Minibinder changes against an HPt domain-containing protein from Bacillota

The target is an HPt domain-containing protein from Bacillota; the sequence used may be one domain of it.

Target sequence: MLEVFYRKVGGDYSNVLYRLENDETILLFLEKFLREDSYQNFLMKYAAHEEKEAYRCIHTLKGVSLNLGFGDLSRISEEIVNEFRAGFPELTVDQFAVLERRYNTVIEGIREVLQKSY

Starting binder: QERRKRERIRRIAEEAIKAAENTADLNEDIEDVLSFINFVLDLLEALKKRSDAEYNEELDKAIERLKRFKEEVKKRAQ

Folding the sequences together gives this model.
Amino acid sequence: MLEVFYRKVGGDYSNVLYRLENDETILLFLEKFLREDSYQNFLMKYAAHEEKEAYRCIHTLKGVSLNLGFGDLSRISEEIVNEFRAGFPELTVDQFAVLERRYNTVIEGIREVLQKSY
Amino acid sequence: QERRKRERIRRIAEEAIKAAENTADLNEDIEDVLSFINFVLDLLEALKKRSDAEYNEELDKAIERLKRFKEEVKKRAQ
Repeated sequence: MLEVFYRKVGGDYSNVLYRLENDETILLFLEKFLREDSYQNFLMKYAAHEEKEAYRCIHTLKGVSLNLGFGDLSRISEEIVNEFRAGFPELTVDQFAVLERRYNTVIEGIREVLQKSY
Repeated sequence: QERRKRERIRRIAEEAIKAAENTADLNEDIEDVLSFINFVLDLLEALKKRSDAEYNEELDKAIERLKRFKEEVKKRAQ
């Protein structure tokens, strides 16, 4: 159920529905997000101290999350994006834990929704 | 059945473009707009890869339209 999914990810189902018109289109965007690489690429680029690439990856994750209605994931992504404004940031273990948890909540939620085709 | 599939693909492409264009109106951060436009372009390319060749023309038109819109957004940021 998309309504339950959006509550779990801190989003607003009515707003997403207004933007994307119907559930079928929403589900296609959600399916595409399962193949989105910006989270994994951010982790790799950050660990490699590739500042410009790490910034691009987390900003991509923020923008996509925002527009798909993953409010919680978008907010932690934005926090991290803002940290890059002062140079390469020393992100905390807690920031990474929150990012990971919110990303996994989205991924697991999408898989549940797609698996429950009835 | 063939008409229904063709109409569905055309509708999905149009809705995806509208979503991307709405991003430019709803977001002030240009990088958020460009990130979502690229995401939608990747969706359209994936649909093209999965669809029959007969639907590729509609998807190519959608992709071209969205690429032109992306360039307009980039120019606005200058």

The structures here are computed, not measured, and so is every effect on binding: each is a call based on how well a structure prediction model rates the interface.

1. The first mutant carries S35D, made on the starting binder. S35 sits on the binder's helix 2, where it packs against the target's T60. If S35D is introduced, the predicted verdict for binding is improvement. D35 now forms a salt bridge with the target's R56, hydrogen-bonds to H59 and packs on G63. Nearby, the binder's A16 picks up F29, N22 picks up R19 and L26 picks up Y18, while E15 loses its packing on E21. The likely reason is charge: an acid suits a spot beside an arginine better than a small neutral side chain does. S35D is kept, and the starting binder plus S35D becomes the current lead.

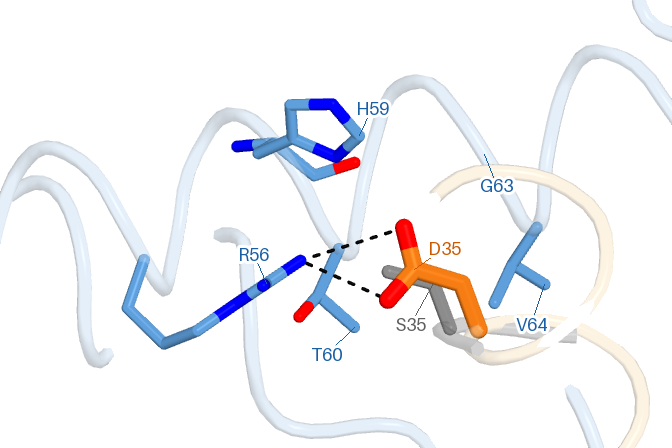
Close-up of S35D, with the old side chain in gray, the new one in orange and the target's R56, H59, T60, G63 and V64 in blue. Here and below, any dashes link polar atoms that lie close in one sampled model; some don't hold up in repeat predictions, and the text doesn't count them.

2. The next mutant adds Q78A to the current lead. Q78 is the binder's last residue, in a loop at the end of the chain, and it makes no steady contact with the target. Seemingly, the Q78A variant's predicted affinity for the target, compared with that of the current lead, is about the same. A78 makes no steady contact either. Swapping a polar side chain for a small one probably matters little where neither reaches the target. The change is not kept, and the lead stays as it was.

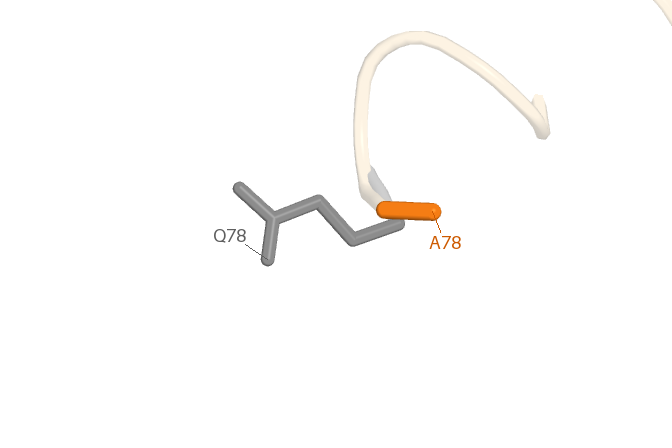
Close-up of Q78A, with no target residue near enough to be drawn.

3. Next comes F36L. F36 is on the binder's helix 2, and in the current lead it packs on the target's L20, F29, N67 and L68. mutation: F36L | predicted binding call: weakened relative to the current lead. L36 keeps only its packing on N67. Elsewhere the binder's T23 gains a hydrogen bond to R19, but N27 loses its hydrogen bond to N67. Leucine is greasy too, but it is smaller than phenylalanine and has no ring, so it probably fills this greasy patch less well. F36 stays.

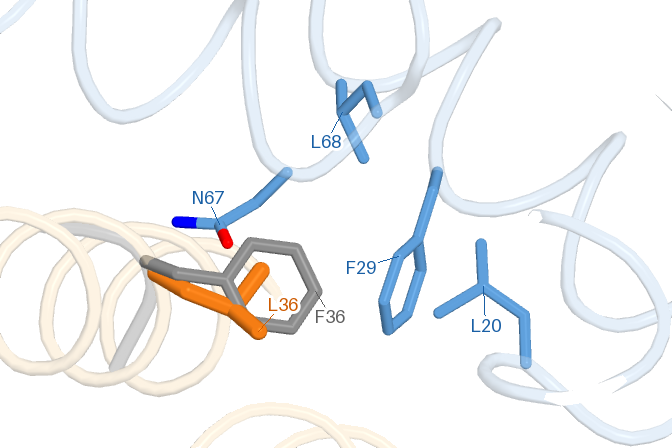
Close-up of F36L, with the target's L20, F29, N67 and L68.

4. This mutant tests F39W. F39, also on the binder's helix 2, packs on the target's F29, K32, F33, E36, V64 and L68. The binder bearing F39W is predicted to engage the target far less tightly than the current lead does. W39 still packs on F29, K32, F33, V64 and L68, and it hydrogen-bonds to E36. Meanwhile the binder's D32 loses its packing on L66, and D35 loses its packing on G63. The contacts at W39 itself look healthy, so they don't explain the size of the drop. Perhaps the bulkier side chain fits poorly and disturbs its neighbors. F39 stays.

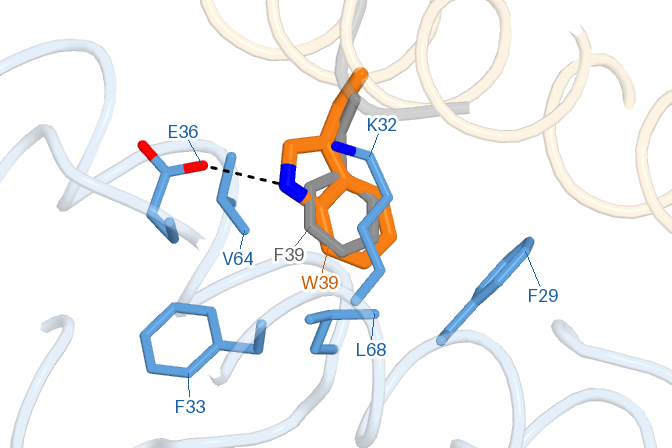
Close-up of F39W, with the target's F29, K32, F33, E36, V64 and L68.

5. Back to position 36, this time with F36V. The residue being replaced is the same F36, packed on the target's L20, F29, N67 and L68. The predicted grip of the F36V variant on the target loosens, and by a large margin. The model can't place V36 with any confidence, so there are no new contacts to read. Valine is greasy but much smaller than phenylalanine, and the likely problem is that it leaves too much of this patch unfilled. F36 stays.

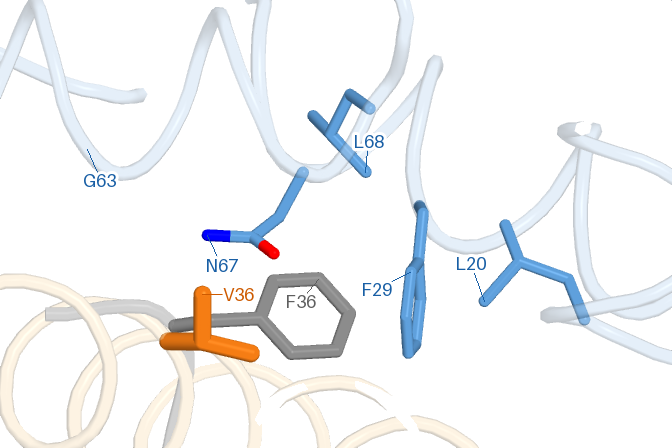
Close-up of F36V, with the target's L20, F29, G63, N67 and L68.

6. The next change, D35H, falls on the aspartate that the lead already carries. D35 has a salt bridge with the target's R56, a hydrogen bond to H59 and packing on G63. log: mut=D35H vs ref=the current lead -> predicted far worse. H35 packs on H59 and T60 and hydrogen-bonds to T60, but the salt bridge with R56 is gone. Histidine can't supply the negative charge that aspartate places near R56, which is probably what costs the most. D35 stays.

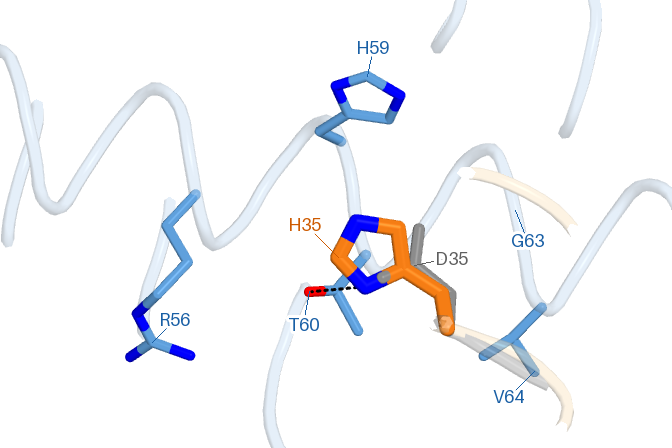
Close-up of D35H, with the target's R56, H59, T60, G63 and V64.

7. This mutant carries K18E. K18 is on the binder's helix 1, where it packs against the target's E21. If K18E is introduced, the predicted verdict for binding is impairment. E18 still packs on E21, but now two negative charges sit close together. That repulsion is the likely reason, since a lysine in the same place offers E21 an opposite charge. K18 stays.

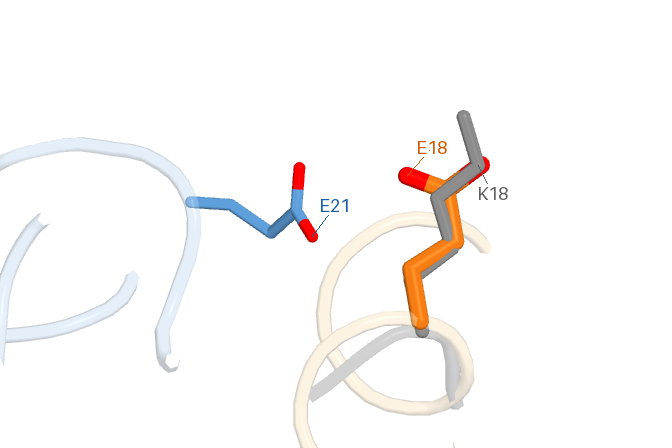
Close-up of K18E, with the target's E21.

8. Next is E31R, near the start of the binder's helix 2. E31 packs on the target's H59. Seemingly, the E31R variant's predicted affinity for the target, compared with that of the current lead, is lower. R31 packs on H59 just as E31 does, while the binder's R11, over on helix 1, loses its salt bridge with the target's E24. The change swaps a negative charge for a positive one, and the target's R56 is in the neighborhood, so less favorable charge is a reasonable guess. E31 stays.

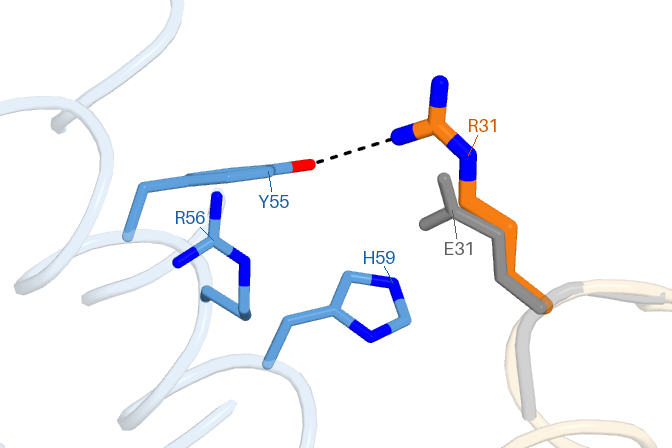
Close-up of E31R, with the target's Y55, R56 and H59.

9. This one is D42Y, on the binder's helix 2. D42 sits at the edge of the interface, with only marginal contact to the target's K32. mutation: D42Y | predicted binding call: greatly weakened relative to the current lead. Y42 actually packs on K32, more than D42 manages, while the binder's A16 loses its packing on F29. The extra contact clearly doesn't pay off in the prediction. Either the lost negative charge or the added bulk could be to blame, and this mutant alone can't separate them. D42 stays.

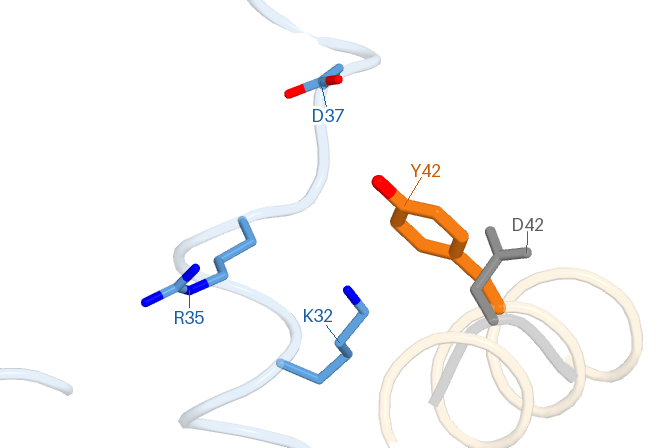
Close-up of D42Y, with the target's K32, R35 and D37.

10. The mutant here is D32N, on the binder's helix 2. D32 has a salt bridge with the target's K62 and packs on G63 and L66, and its backbone hydrogen-bonds to N67. The binder bearing D32N is predicted to engage the target far less tightly than the current lead does. N32 keeps the packing and the backbone hydrogen bond, and it still hydrogen-bonds to K62. What goes is the salt bridge. Asparagine is close to aspartate in size but neutral, so the missing charge opposite K62 is the probable cause. D32 stays.

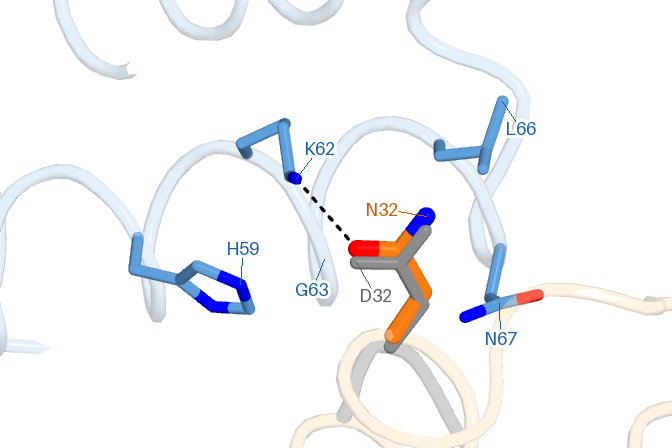
Close-up of D32N, with the target's H59, K62, G63, L66 and N67.

11. Now I12V, on the binder's helix 1. I12 packs on the target's L28. The predicted grip of the I12V variant on the target neither tightens nor loosens to any real extent. V12 also packs on L28. The two side chains are both greasy and differ little in size, which probably accounts for the flat result. The change is not kept, so I12 stays.

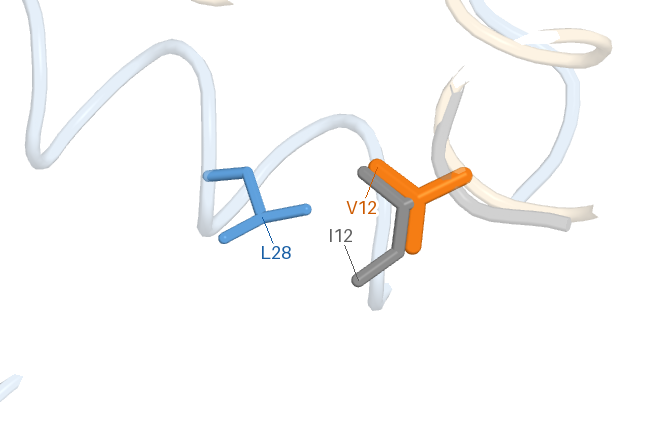
Close-up of I12V, with the target's L28.

12. Position 39 comes up again with F39V. As before, F39 packs on the target's F29, K32, F33, E36, V64 and L68. log: mut=F39V vs ref=the current lead -> predicted far worse. V39 reaches only F29 and V64. Around it, the binder's A16 loses F29, D35 loses G63 and L43 loses K32. Valine is probably too small to fill the space that phenylalanine occupies here. F39 stays.

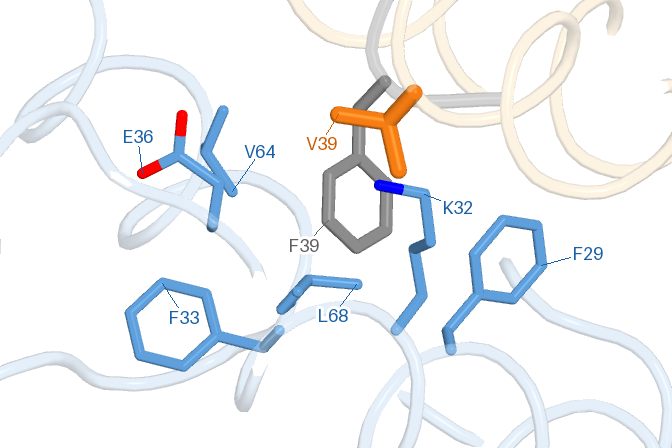
Close-up of F39V, with the target's F29, K32, F33, E36, V64 and L68.

13. I12A cuts the same helix 1 side chain back further. I12 again starts out packed on the target's L28. If I12A is introduced, the predicted verdict for binding is no real change. A12 is left with only a glancing contact to L28. Since trimming this side chain so far makes little difference, the packing on L28 probably contributes little to the predicted binding. I12 stays.

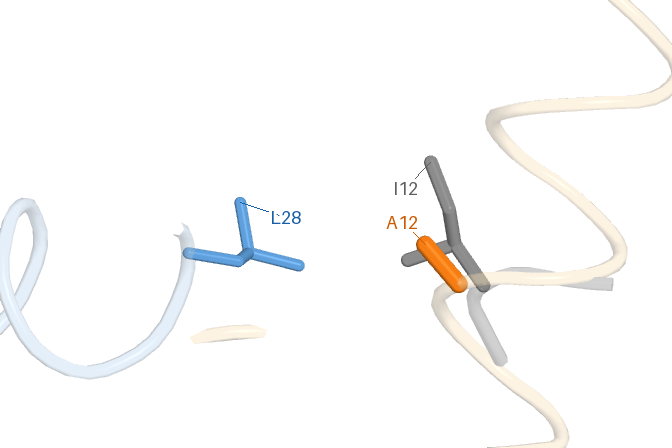
Close-up of I12A, with the target's L28.

14. This mutant carries A46E, toward the end of the binder's helix 2. A46 makes no steady contact with the target. Seemingly, the A46E variant's predicted affinity for the target, compared with that of the current lead, is higher. E46 packs on the target's K32 and forms salt bridges with K32 and R35. A negative side chain long enough to reach two positive residues is the likely reason. A46E is kept, so the current lead is now the starting binder plus S35D and A46E.

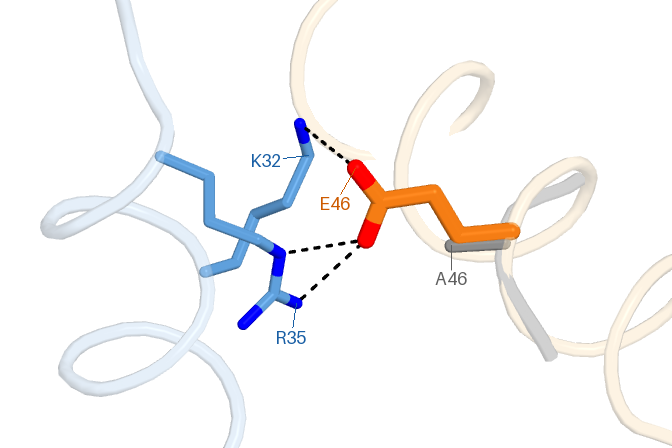
Close-up of A46E, with the target's K32 and R35.

15. On the new lead, position 31 is tried again, with E31K. E31 packs on the target's H59. mutation: E31K | predicted binding call: weakened relative to the current lead. K31 still packs on H59, while the binder's D35 loses its packing on T60. As with E31R, the contact at this position survives but the charge flips from negative to positive. That shared feature is the likeliest reason both variants fall short. E31 stays.

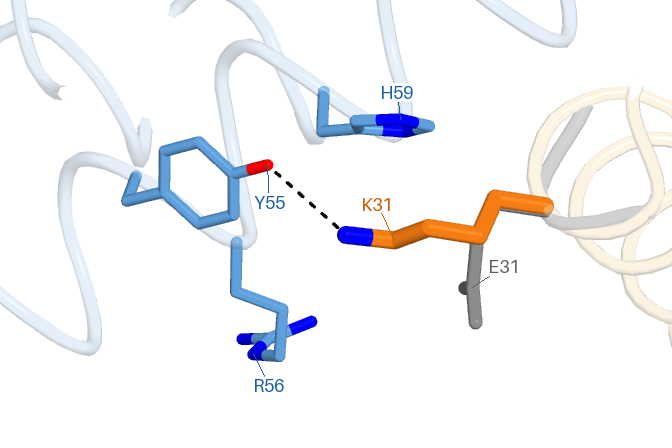
Close-up of E31K, with the target's Y55, R56 and H59.

16. F39L puts another greasy side chain at position 39. F39 still packs on the target's F29, K32, F33, E36, V64 and L68. The binder bearing F39L is predicted to engage the target less tightly than the current lead does. L39 keeps K32, V64 and L68 but gives up F29, F33 and E36. The binder's A16 also loses F29, D35 loses H59 and L43 loses L28. Leucine is smaller than phenylalanine and not aromatic, so it probably covers this surface less completely. F39 stays.

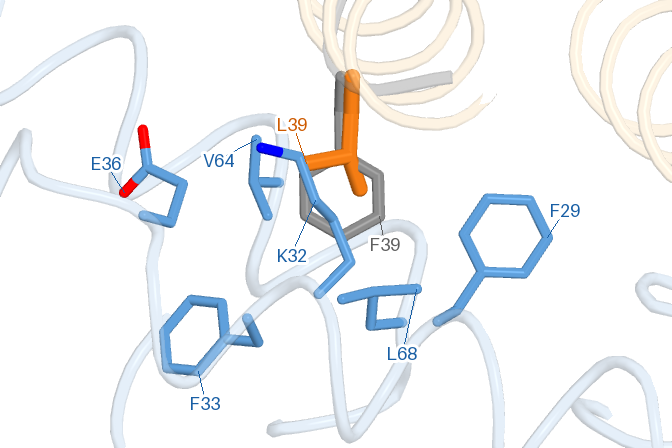
Close-up of F39L, with the target's F29, K32, F33, E36, V64 and L68.

17. The next mutant has L26E, near the end of the binder's helix 1. L26 packs on the target's Y18 and R19. The predicted grip of the L26E variant on the target neither tightens nor loosens appreciably. E26 packs on the same two residues, and the binder's T23 gains a hydrogen bond to R19. Giving up a greasy side chain may be offset by placing a negative charge near R19, though no salt bridge appears between them. The change is not kept, and L26 stays.

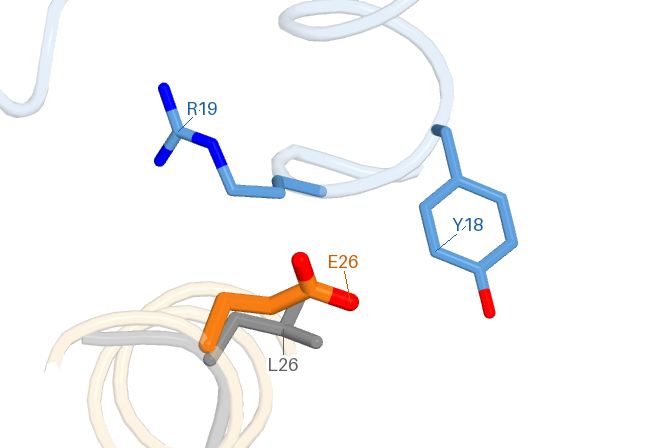
Close-up of L26E, with the target's Y18 and R19.

18. The last mutant is D42S. D42 has only marginal contact with the target's K32. log: mut=D42S vs ref=the current lead -> predicted about equivalent. S42 hydrogen-bonds to K32, while the binder's E31 loses its packing on H59. Serine removes the negative charge just as tyrosine does, yet without the large drop. So the trouble with D42Y is more likely the bulky aromatic side chain than the missing charge. D42 stays.

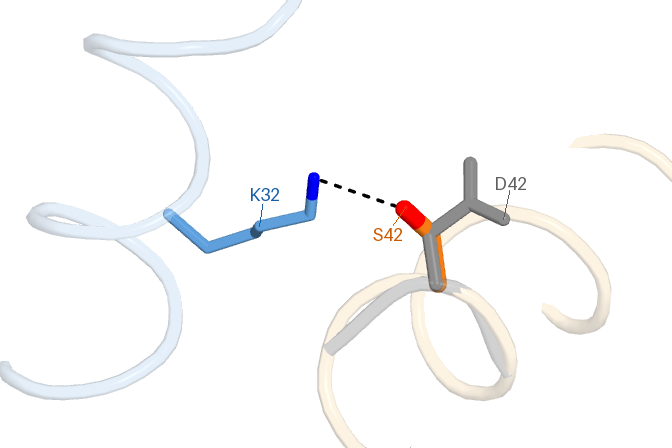
Close-up of D42S, with the target's K32.

The best design overall is therefore the starting binder with S35D and A46E, and it is predicted to bind far better than the starting binder does.

Final binder: QERRKRERIRRIAEEAIKAAENTADLNEDIEDVLDFINFVLDLLEELKKRSDAEYNEELDKAIERLKRFKEEVKKRAQ

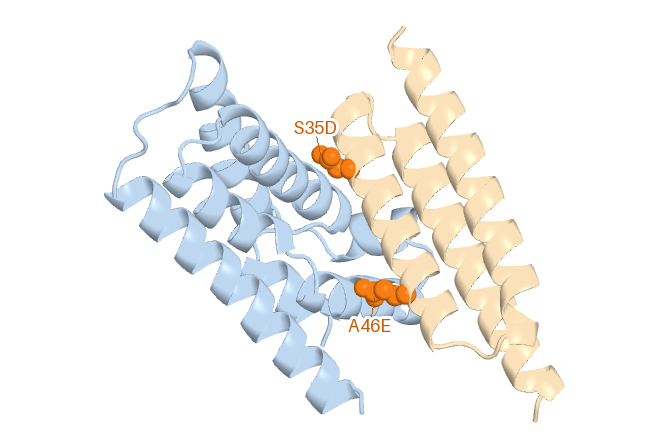
The whole final complex, with the target in pale blue, the binder in pale orange and the side chains that differ from the start as orange spheres.

So what does this target want from a binder? The predictions favor a greasy center with acids placed around it. At the center are F36 and F39 on the binder's helix 2, facing the target's F29, V64 and L68 among others. Both positions want phenylalanine: leucine and valine are predicted to be worse at each, and at 39 the larger tryptophan is too.

Around that center, the target offers positive charge, and the predictions favor meeting it with acids. Position 32 needs a true negative charge opposite K62, since even asparagine falls far short. Position 35 wants aspartate near R56, ahead of both serine and histidine. Position 46 gains from a glutamate that reaches K32 and R35. Position 31 is better left as glutamate than made positive, although its contacts don't show why. On helix 1 the rule reverses: position 18 faces the target's E21, so it should stay positive.

Other positions are forgiving. Position 12 accepts isoleucine, valine or alanine, position 26 accepts leucine or glutamate, and position 78 seems not to matter. Position 42 tolerates serine, but a bulky tyrosine is best avoided.

In short, the predictions favor keeping the two phenylalanines, matching each charge on the target with its opposite, and not assuming that more contact means better binding. W39 and Y42 both touch the target well and still come out far worse.